User: The target is an ImmA/IrrE family metallo-endopeptidase: MTVARARLPDVEIPKDIRLRYDQFLDHFKGFEDLPAVRAIFGSKTKTALQSLRVEFFSSKWGYMGVSDEDGHLVVSTHYLRTGKRRDIYLDVVHELVHVRQFREGKELFPEGFEYPSAPTEIEAYRTCVAEGRRLGMDDAELFEYLKVEWMDEKDVRKLARNVGVRPPPRRPHRSARKRASS

The starting design is a 65-residue minibinder: MAEYKVTFAFPKGGRQLPRSEREPLNAVVDSGRVLEVIEPLSENRLLASLEYDGEEYEALLTRKS

Computed backbone of the complex, before any changes:
């Protein structure tokens, strides 16, 4: 036993769910009580989550995101079935930051930024990284969480530095460990 | 006949596309060049695969109001 084990909060995250367009809190119960989520929405947390919709889809390579049309959450049922529960939890926290950003009128995908340097992504990752640290994740675990298919190792290392995660020494390998993020 | 727009999309192995990058996909949908309807999600929403400029995308199509 060489790594502290993360303890997920007392929340519900669906594992087996059919294609639906529903209220977020019907399926993701307990998030309105989390300190990490209250840090995102402040005193409006319960109202913000009560008005949040979630759309489930069956994509094998799409994961989770927030619609820049109306701010609802989009989640792959395949990712819910196959992903690591801790990664999915952190991704929900990440996407809830994007929900708040959308509701504040921010452009979720501001022009002129590469993904690892986009201010909206840095804010969302800093938030979910802080939550990962609270759960007991170390820099190595957080770095593995940050790996996504659309970033090569240089970009993952840049993102890690931007969000306060110490990258490991380079090589011996580069591989995608996680395939979801907005 | 109802028209659809692309309200959410991502390339294979890529991240969610912003609205400006989805606009070319709307032209693909308007021209009927959808590769496959993967599934109807509801009366107003479809999951579909699209091809544009040599790249594959999975897209949520929403009926225009």
């Amino acid at each position: 036993m060489t790594v502290a084990r993360a303890r997920l909060p007392d929340v519900e995250i669906p594992k087996d769910i059919r294609l639906r367009y529903d209220q977020f809190l019907d399926h993701f119960k307990g998030f309105e009580d989390l300190p990490a989520v209250r840090a995102i929405f402040g005193s409006k947390t319960k109202t913000a989550l009560q008005s949040l919709r979630v759309e489930f889809f069956s994509s094998k390579w799409g994961y989770m995101g927030v619609s820049d049309e109306d701010g609802h959450l989009v989640v792959s049922t395949h990712y819910l079935r196959t992903g690591k529960r801790r990664d999915i939890y952190l991704d929900v926290v990440h996407e809830l930051v994007h929900v708040r950003q959308f509701r504040e009128g921010k452009e979720l995908f501001p022009e002129g930024f590469e993904y690892p340097s986009a201010p909206t992504e840095i804010e969302a990752y800093r938030t979910c990284v802080a939550e990962g640290r609270r759960l007991g994740m170390d820099d190595a675990e957080l770095f593995e969480y940050l790996k996504v298919e659309w970033m090569d190792e240089k970009d993952v290392r840049k993102l890690a530095r931007n969000v306060g995660v110490r990258p490991p020494p380079r090589r011996p390998h580069r591989s995608a460990r996680k395939r979801a993020s907005s | 006949m109802a028209e659809y727009k692309v309200t959410f999309a991502f390339p294979k192995g890529g991240r969610q596309l912003p609205r400006s990058e989805r606009e070319p996909l709307n032209a693909v949908v308007d021209s009927g060049r959808v590769l496959e309807v993967i599934e109807p999600l509801s009366e107003n929403r479809l999951l579909a695969s699209l091809e544009y400029d040599g790249e594959e995308y999975e897209a949520l199509l929403t009926r225009k109001s």

Where do they meet?

Advisor: The binder covers target strands bearing Glu55, Phe57 and Val74, and loops bearing Trp61, Asp68, Glu69, Phe109 and Trp150. All structures and binding effects here are computed, so experiments might disagree.

User: Binder loop residue Gly14 grazes target Trp150. Does Gly14Met improve binding?

Advisor: No, predicted binding is far worse, and Gly14 stays. The mutant has no reliable placement on the target, so I can only suggest that this loop needs glycine's small size or flexibility.

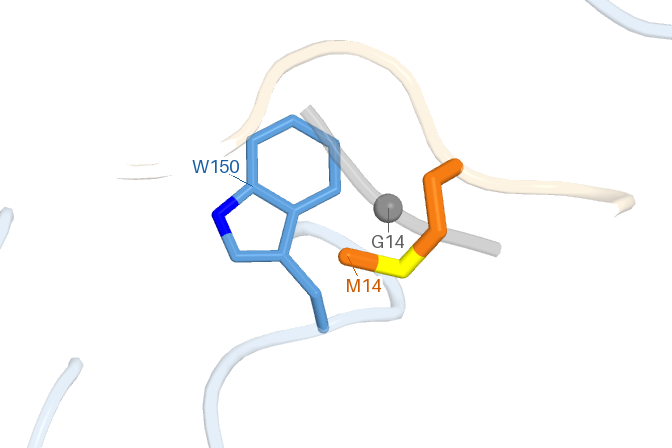
Gly14Met near target Trp150, with the old side chain gray, the new one orange and target residues blue. Each close-up shows one of several predicted models, with close polar atoms joined by dashes; the discussion ignores those that don't recur across predictions.

User: On the binder's strands, Arg45 forms a salt bridge with target Glu55, and Leu60 rests against target Phe57 and Val74. If Arg45Leu/Leu60Lys were the only difference from the running best, would binding remain the same?

Advisor: No, it is predicted to decrease, so neither is kept. Leu45 hardly reaches target Glu55, while Lys60 takes over the salt bridge but leaves the hydrophobic patch. Moving the charge may not repay the lost packing, though either mutation could be responsible.

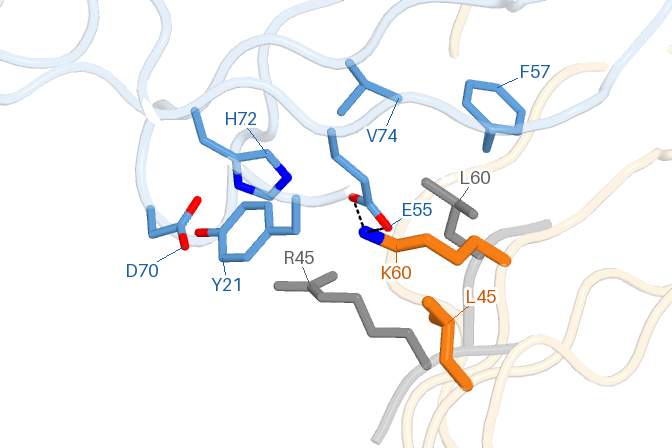
Arg45Leu/Leu60Lys with target Glu55, Phe57 and Val74.

User: Arg19, in the binder's helix, hydrogen-bonds with target Asp68. Assume Arg19Lys were introduced. Is binding predicted to drop?

Advisor: No, it's predicted to rise, making this the running best. Lys19 keeps a backbone hydrogen bond to target Asp68 and leans on Glu69, while binder Phe8 and Gln16 gain contacts with target Tyr63. A shorter positive side chain may fit this acidic loop better.

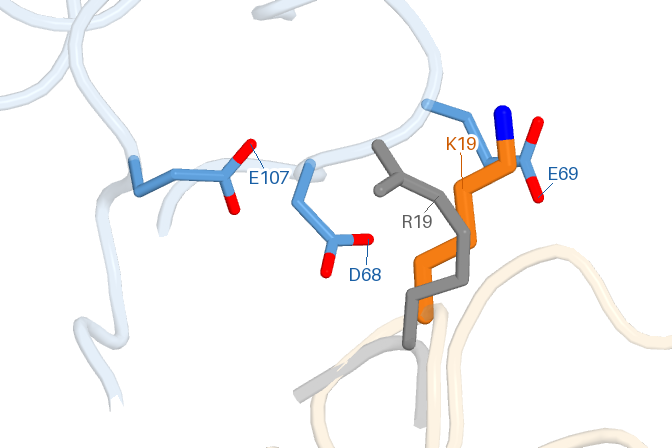
Arg19Lys with target Asp68 and Glu69.

User: Binder loop residue Gln16 hydrogen-bonds with target Tyr63 and Val66 and touches Phe109. Predict the consequence of Gln16Ile for target engagement.

Advisor: Probably weaker engagement, so Gln16 stays. Ile16 only brushes target Gly65, Val66 and Phe109. Its side chain cannot hydrogen-bond to the Val66 backbone, a likely reason for the loss.

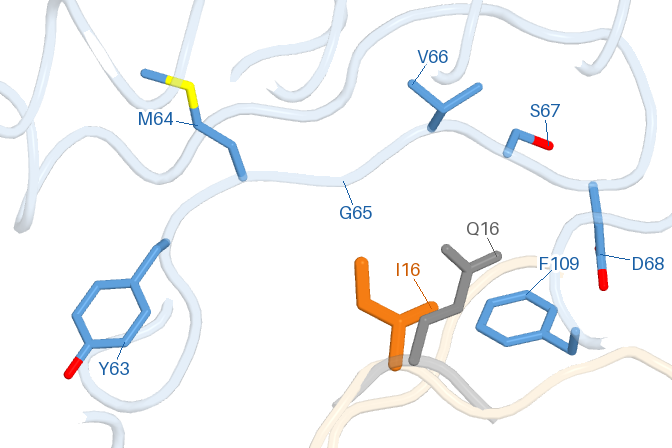
Gln16Ile with target Tyr63, Val66 and Phe109.

User: Binder Leu60 now lies against target Glu55 and Phe57. Does Leu60Tyr improve binding?

Advisor: No, it makes predicted binding worse, and leucine remains. Tyr60 keeps both contacts and adds target Val74, but binder Phe8 and Gln16 lose interactions with target Tyr63. The larger ring may shift the binder's seating.

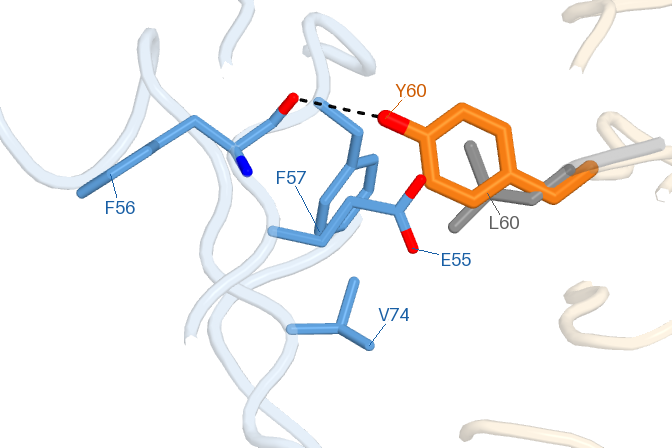
Leu60Tyr with target Glu55, Phe57 and Val74.

User: Binder loop residue Arg15 lies against target Phe109, Tyr115 and Trp150. With Arg15Val as the only change, would binding remain the same?

Advisor: No, it is expected to decrease, so Arg15 stays. Val15 retains target Tyr115 and Trp150 but loses Phe109. These aromatic rings may prefer arginine's reach and positive charge.

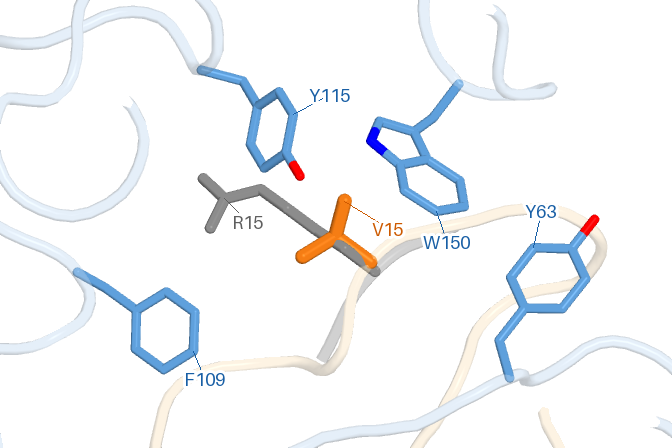
Arg15Val with target Phe109, Tyr115 and Trp150.

User: Binder loop residue Pro11 just brushes target Trp61. Assume Pro11Asn were introduced. Is binding predicted to drop?

Advisor: No, it's predicted to rise, and Asn11 joins the running best. It too only brushes target Trp61, so its own contacts don't explain the gain. A freer backbone may help, since binder Phe8 and Phe10 shift toward target Phe57, Gly62 and Gly65.

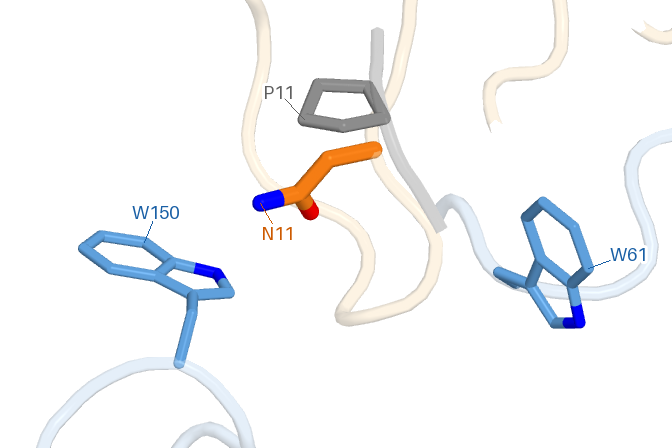
Pro11Asn with target Trp61 and Trp150.

User: Binder helix residue Arg22 forms salt bridges with target Asp68 and Glu69. Predict the consequence of Arg22Ala.

Advisor: Probably much weaker engagement, so Arg22 is retained. Ala22 makes no lasting target contact, suggesting that the two salt bridges anchor the helix to the acidic loop.

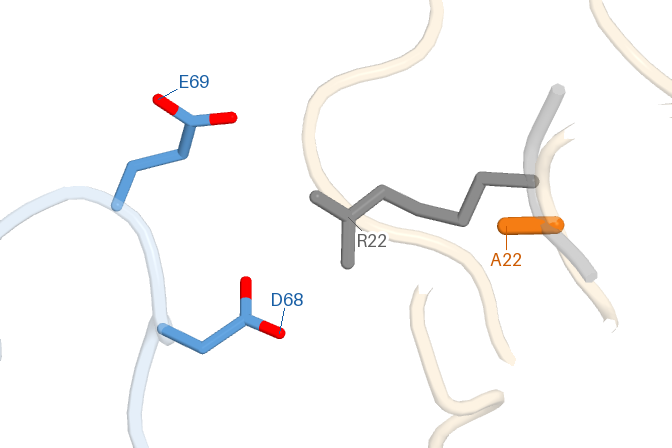
Arg22Ala with target Asp68 and Glu69.

User: Binder Gln16 bonds to target Val66 and touches Phe109. Binder strand residue Glu39 touches target Leu19 and bonds to the Ser58 backbone. Does Gln16Val/Glu39Thr improve binding?

Advisor: No, modelled binding worsens, and both are dropped. Val16 still touches target Phe109 and Thr39 still touches target Leu19, but both hydrogen bonds disappear. Either loss could matter.

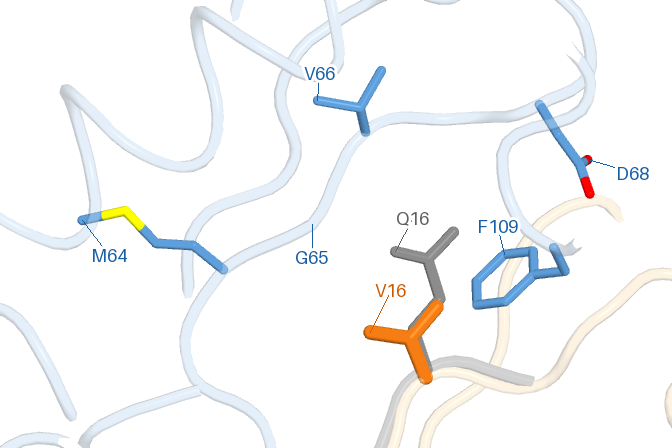
Gln16Val with target Val66 and Phe109.

User: On the binder's fourth strand, Glu56 and Glu58 touch target Trp61, and Glu58 hydrogen-bonds to target Ser59 and Lys60. If Glu56Tyr/Glu58Gln were the only difference, would binding remain the same?

Advisor: No, it is predicted to increase, and both enter the running best. Both still touch target Trp61, and Gln58 keeps the bond to target Ser59. Binder Gly14 gains a backbone-to-backbone hydrogen bond with target Trp61, and binder Glu39 a salt bridge with target Arg20. Neutral neighbors may suit the tryptophan better, though this round cannot separate the two mutations.

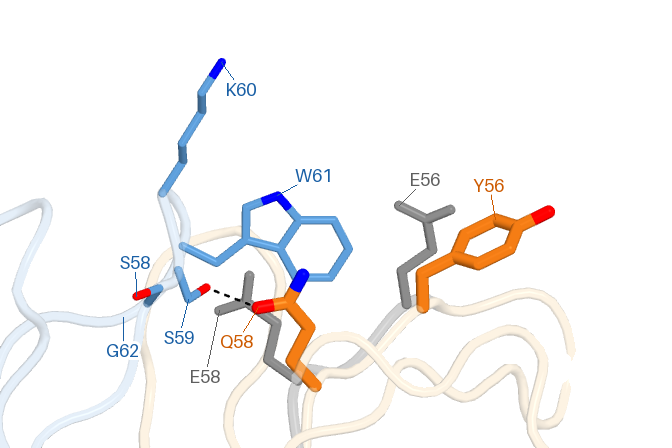
Glu56Tyr/Glu58Gln with target Ser59, Lys60 and Trp61.

User: Binder Tyr56 rests on target Trp61. Assume Tyr56Leu were introduced. Is binding predicted to drop?

Advisor: No, it's predicted to stay about level, and Tyr56 remains. Leu56 makes the same contact, so an aromatic ring seems unnecessary here.

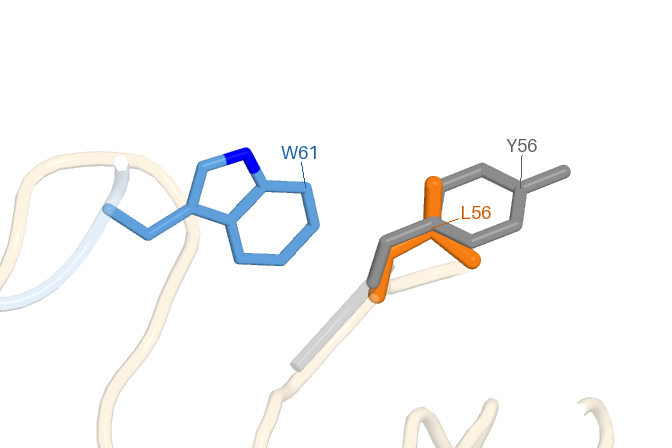
Tyr56Leu with target Trp61.

User: Binder Glu39 now pairs with target Arg20 and hydrogen-bonds to Ser58. Predict the consequence of Glu39Ile.

Advisor: Probably far weaker engagement, so Glu39 stays. Ile39 holds no stable contact, and binder Gly14 loses its bond to target Trp61. The carboxylate likely secures this edge of the interface as a hydrocarbon cannot.

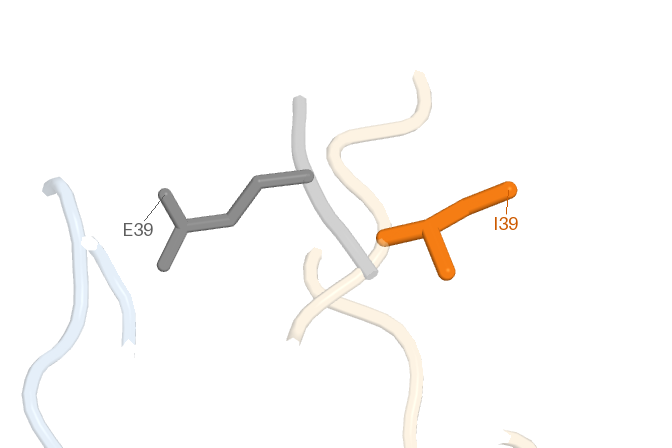
Glu39Ile, with the old binder laid onto the new pose.

User: Binder Gln58 bonds to target Ser59 and touches Trp61. Does the reversion Gln58Glu improve binding?

Advisor: No, it makes predicted binding worse, so Gln58 stays. Glu58 regains its bond to the target Lys60 backbone, but binder Gly14 loses its bond to target Trp61, and binder Glu39 its bridge to target Arg20. This isolates a benefit from glutamine, whose neutral amide may permit a better overall fit.

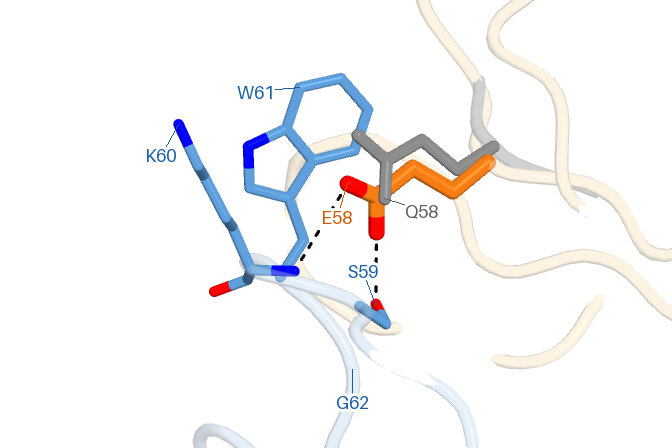
Gln58Glu with target Ser59, Lys60 and Trp61.

User: Binder loop residue Gly13 skims target Trp61, Tyr63, Glu149 and Trp150, while binder Gln16 holds target Val66 and Phe109. With only Gly13Lys/Gln16Phe changed, would binding remain the same?

Advisor: No, it is expected to decrease, and neither is kept. Lys13 settles against target Glu149 and Trp150, and Phe16 against target Met64 and Gly65. Losing the bond to target Val66 is a plausible cause, as with isoleucine and valine here, but Lys13 may contribute.

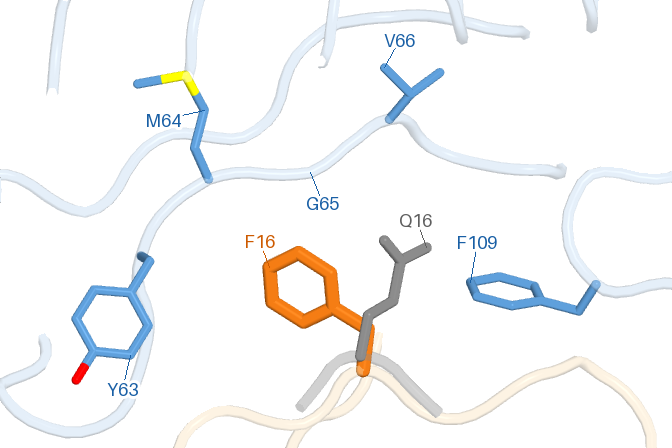
Gln16Phe with target Met64, Gly65, Val66 and Phe109.

User: Binder Lys12, in the loop, and Gln58 both touch target Trp61, and Gln58 bonds to target Ser59. Assume Lys12Pro/Gln58Val were introduced. Is binding predicted to drop?

Advisor: Yes, it's predicted to drop sharply, so both are discarded. Pro12 scarcely meets target Trp61, while Val58 touches target Phe57 and Trp61 without bonding to Ser59. Binder Gly14 also loses its backbone bond. A stiffened loop, the missing amide or both could be responsible.

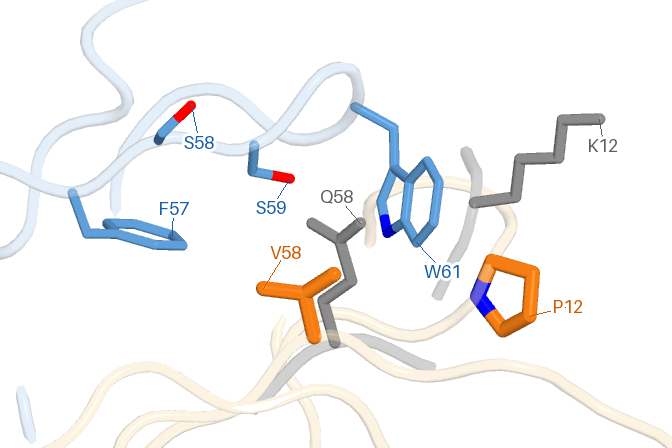
Lys12Pro/Gln58Val with target Phe57, Ser59 and Trp61.

User: Which design is best overall?

Advisor: The one carrying Pro11Asn/Arg19Lys/Glu56Tyr/Glu58Gln: MAEYKVTFAFNKGGRQLPKSEREPLNAVVDSGRVLEVIEPLSENRLLASLEYDGEYYQALLTRKS

Its predicted binding is far better than the starting design's, and its interface is modelled with confidence.

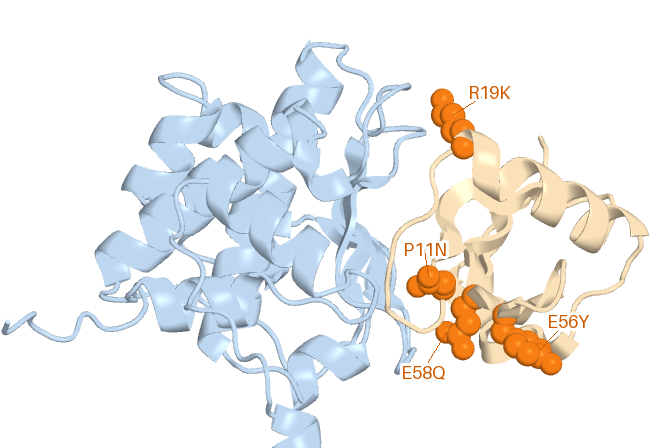
The final complex, with the target pale blue, the binder pale orange and side chains that differ from the start as orange spheres.

User: What does this target want from a binder?

Advisor: The predictions favor two charged anchors: binder Arg22 against target Asp68 and Glu69, and binder Glu39 against target Arg20 and Ser58. They also favor glutamine at binder positions 16 and 58, bonding to the target's Val66 backbone and Ser59 respectively.

Binder Phe8, Phe10 and Leu60 cover the target surface around Phe57, Trp61 and Val74, though the phenylalanines are never varied. Elsewhere on the binder, the predictions favor lysine at 19, tyrosine or leucine at 56, and a loop with Asn11, Gly14 and Arg15.

They argue against replacing the anchors or Gln16 with hydrophobic residues, adding bulk at 14 or 60, shortening Arg15, or restoring the negative charge at 58.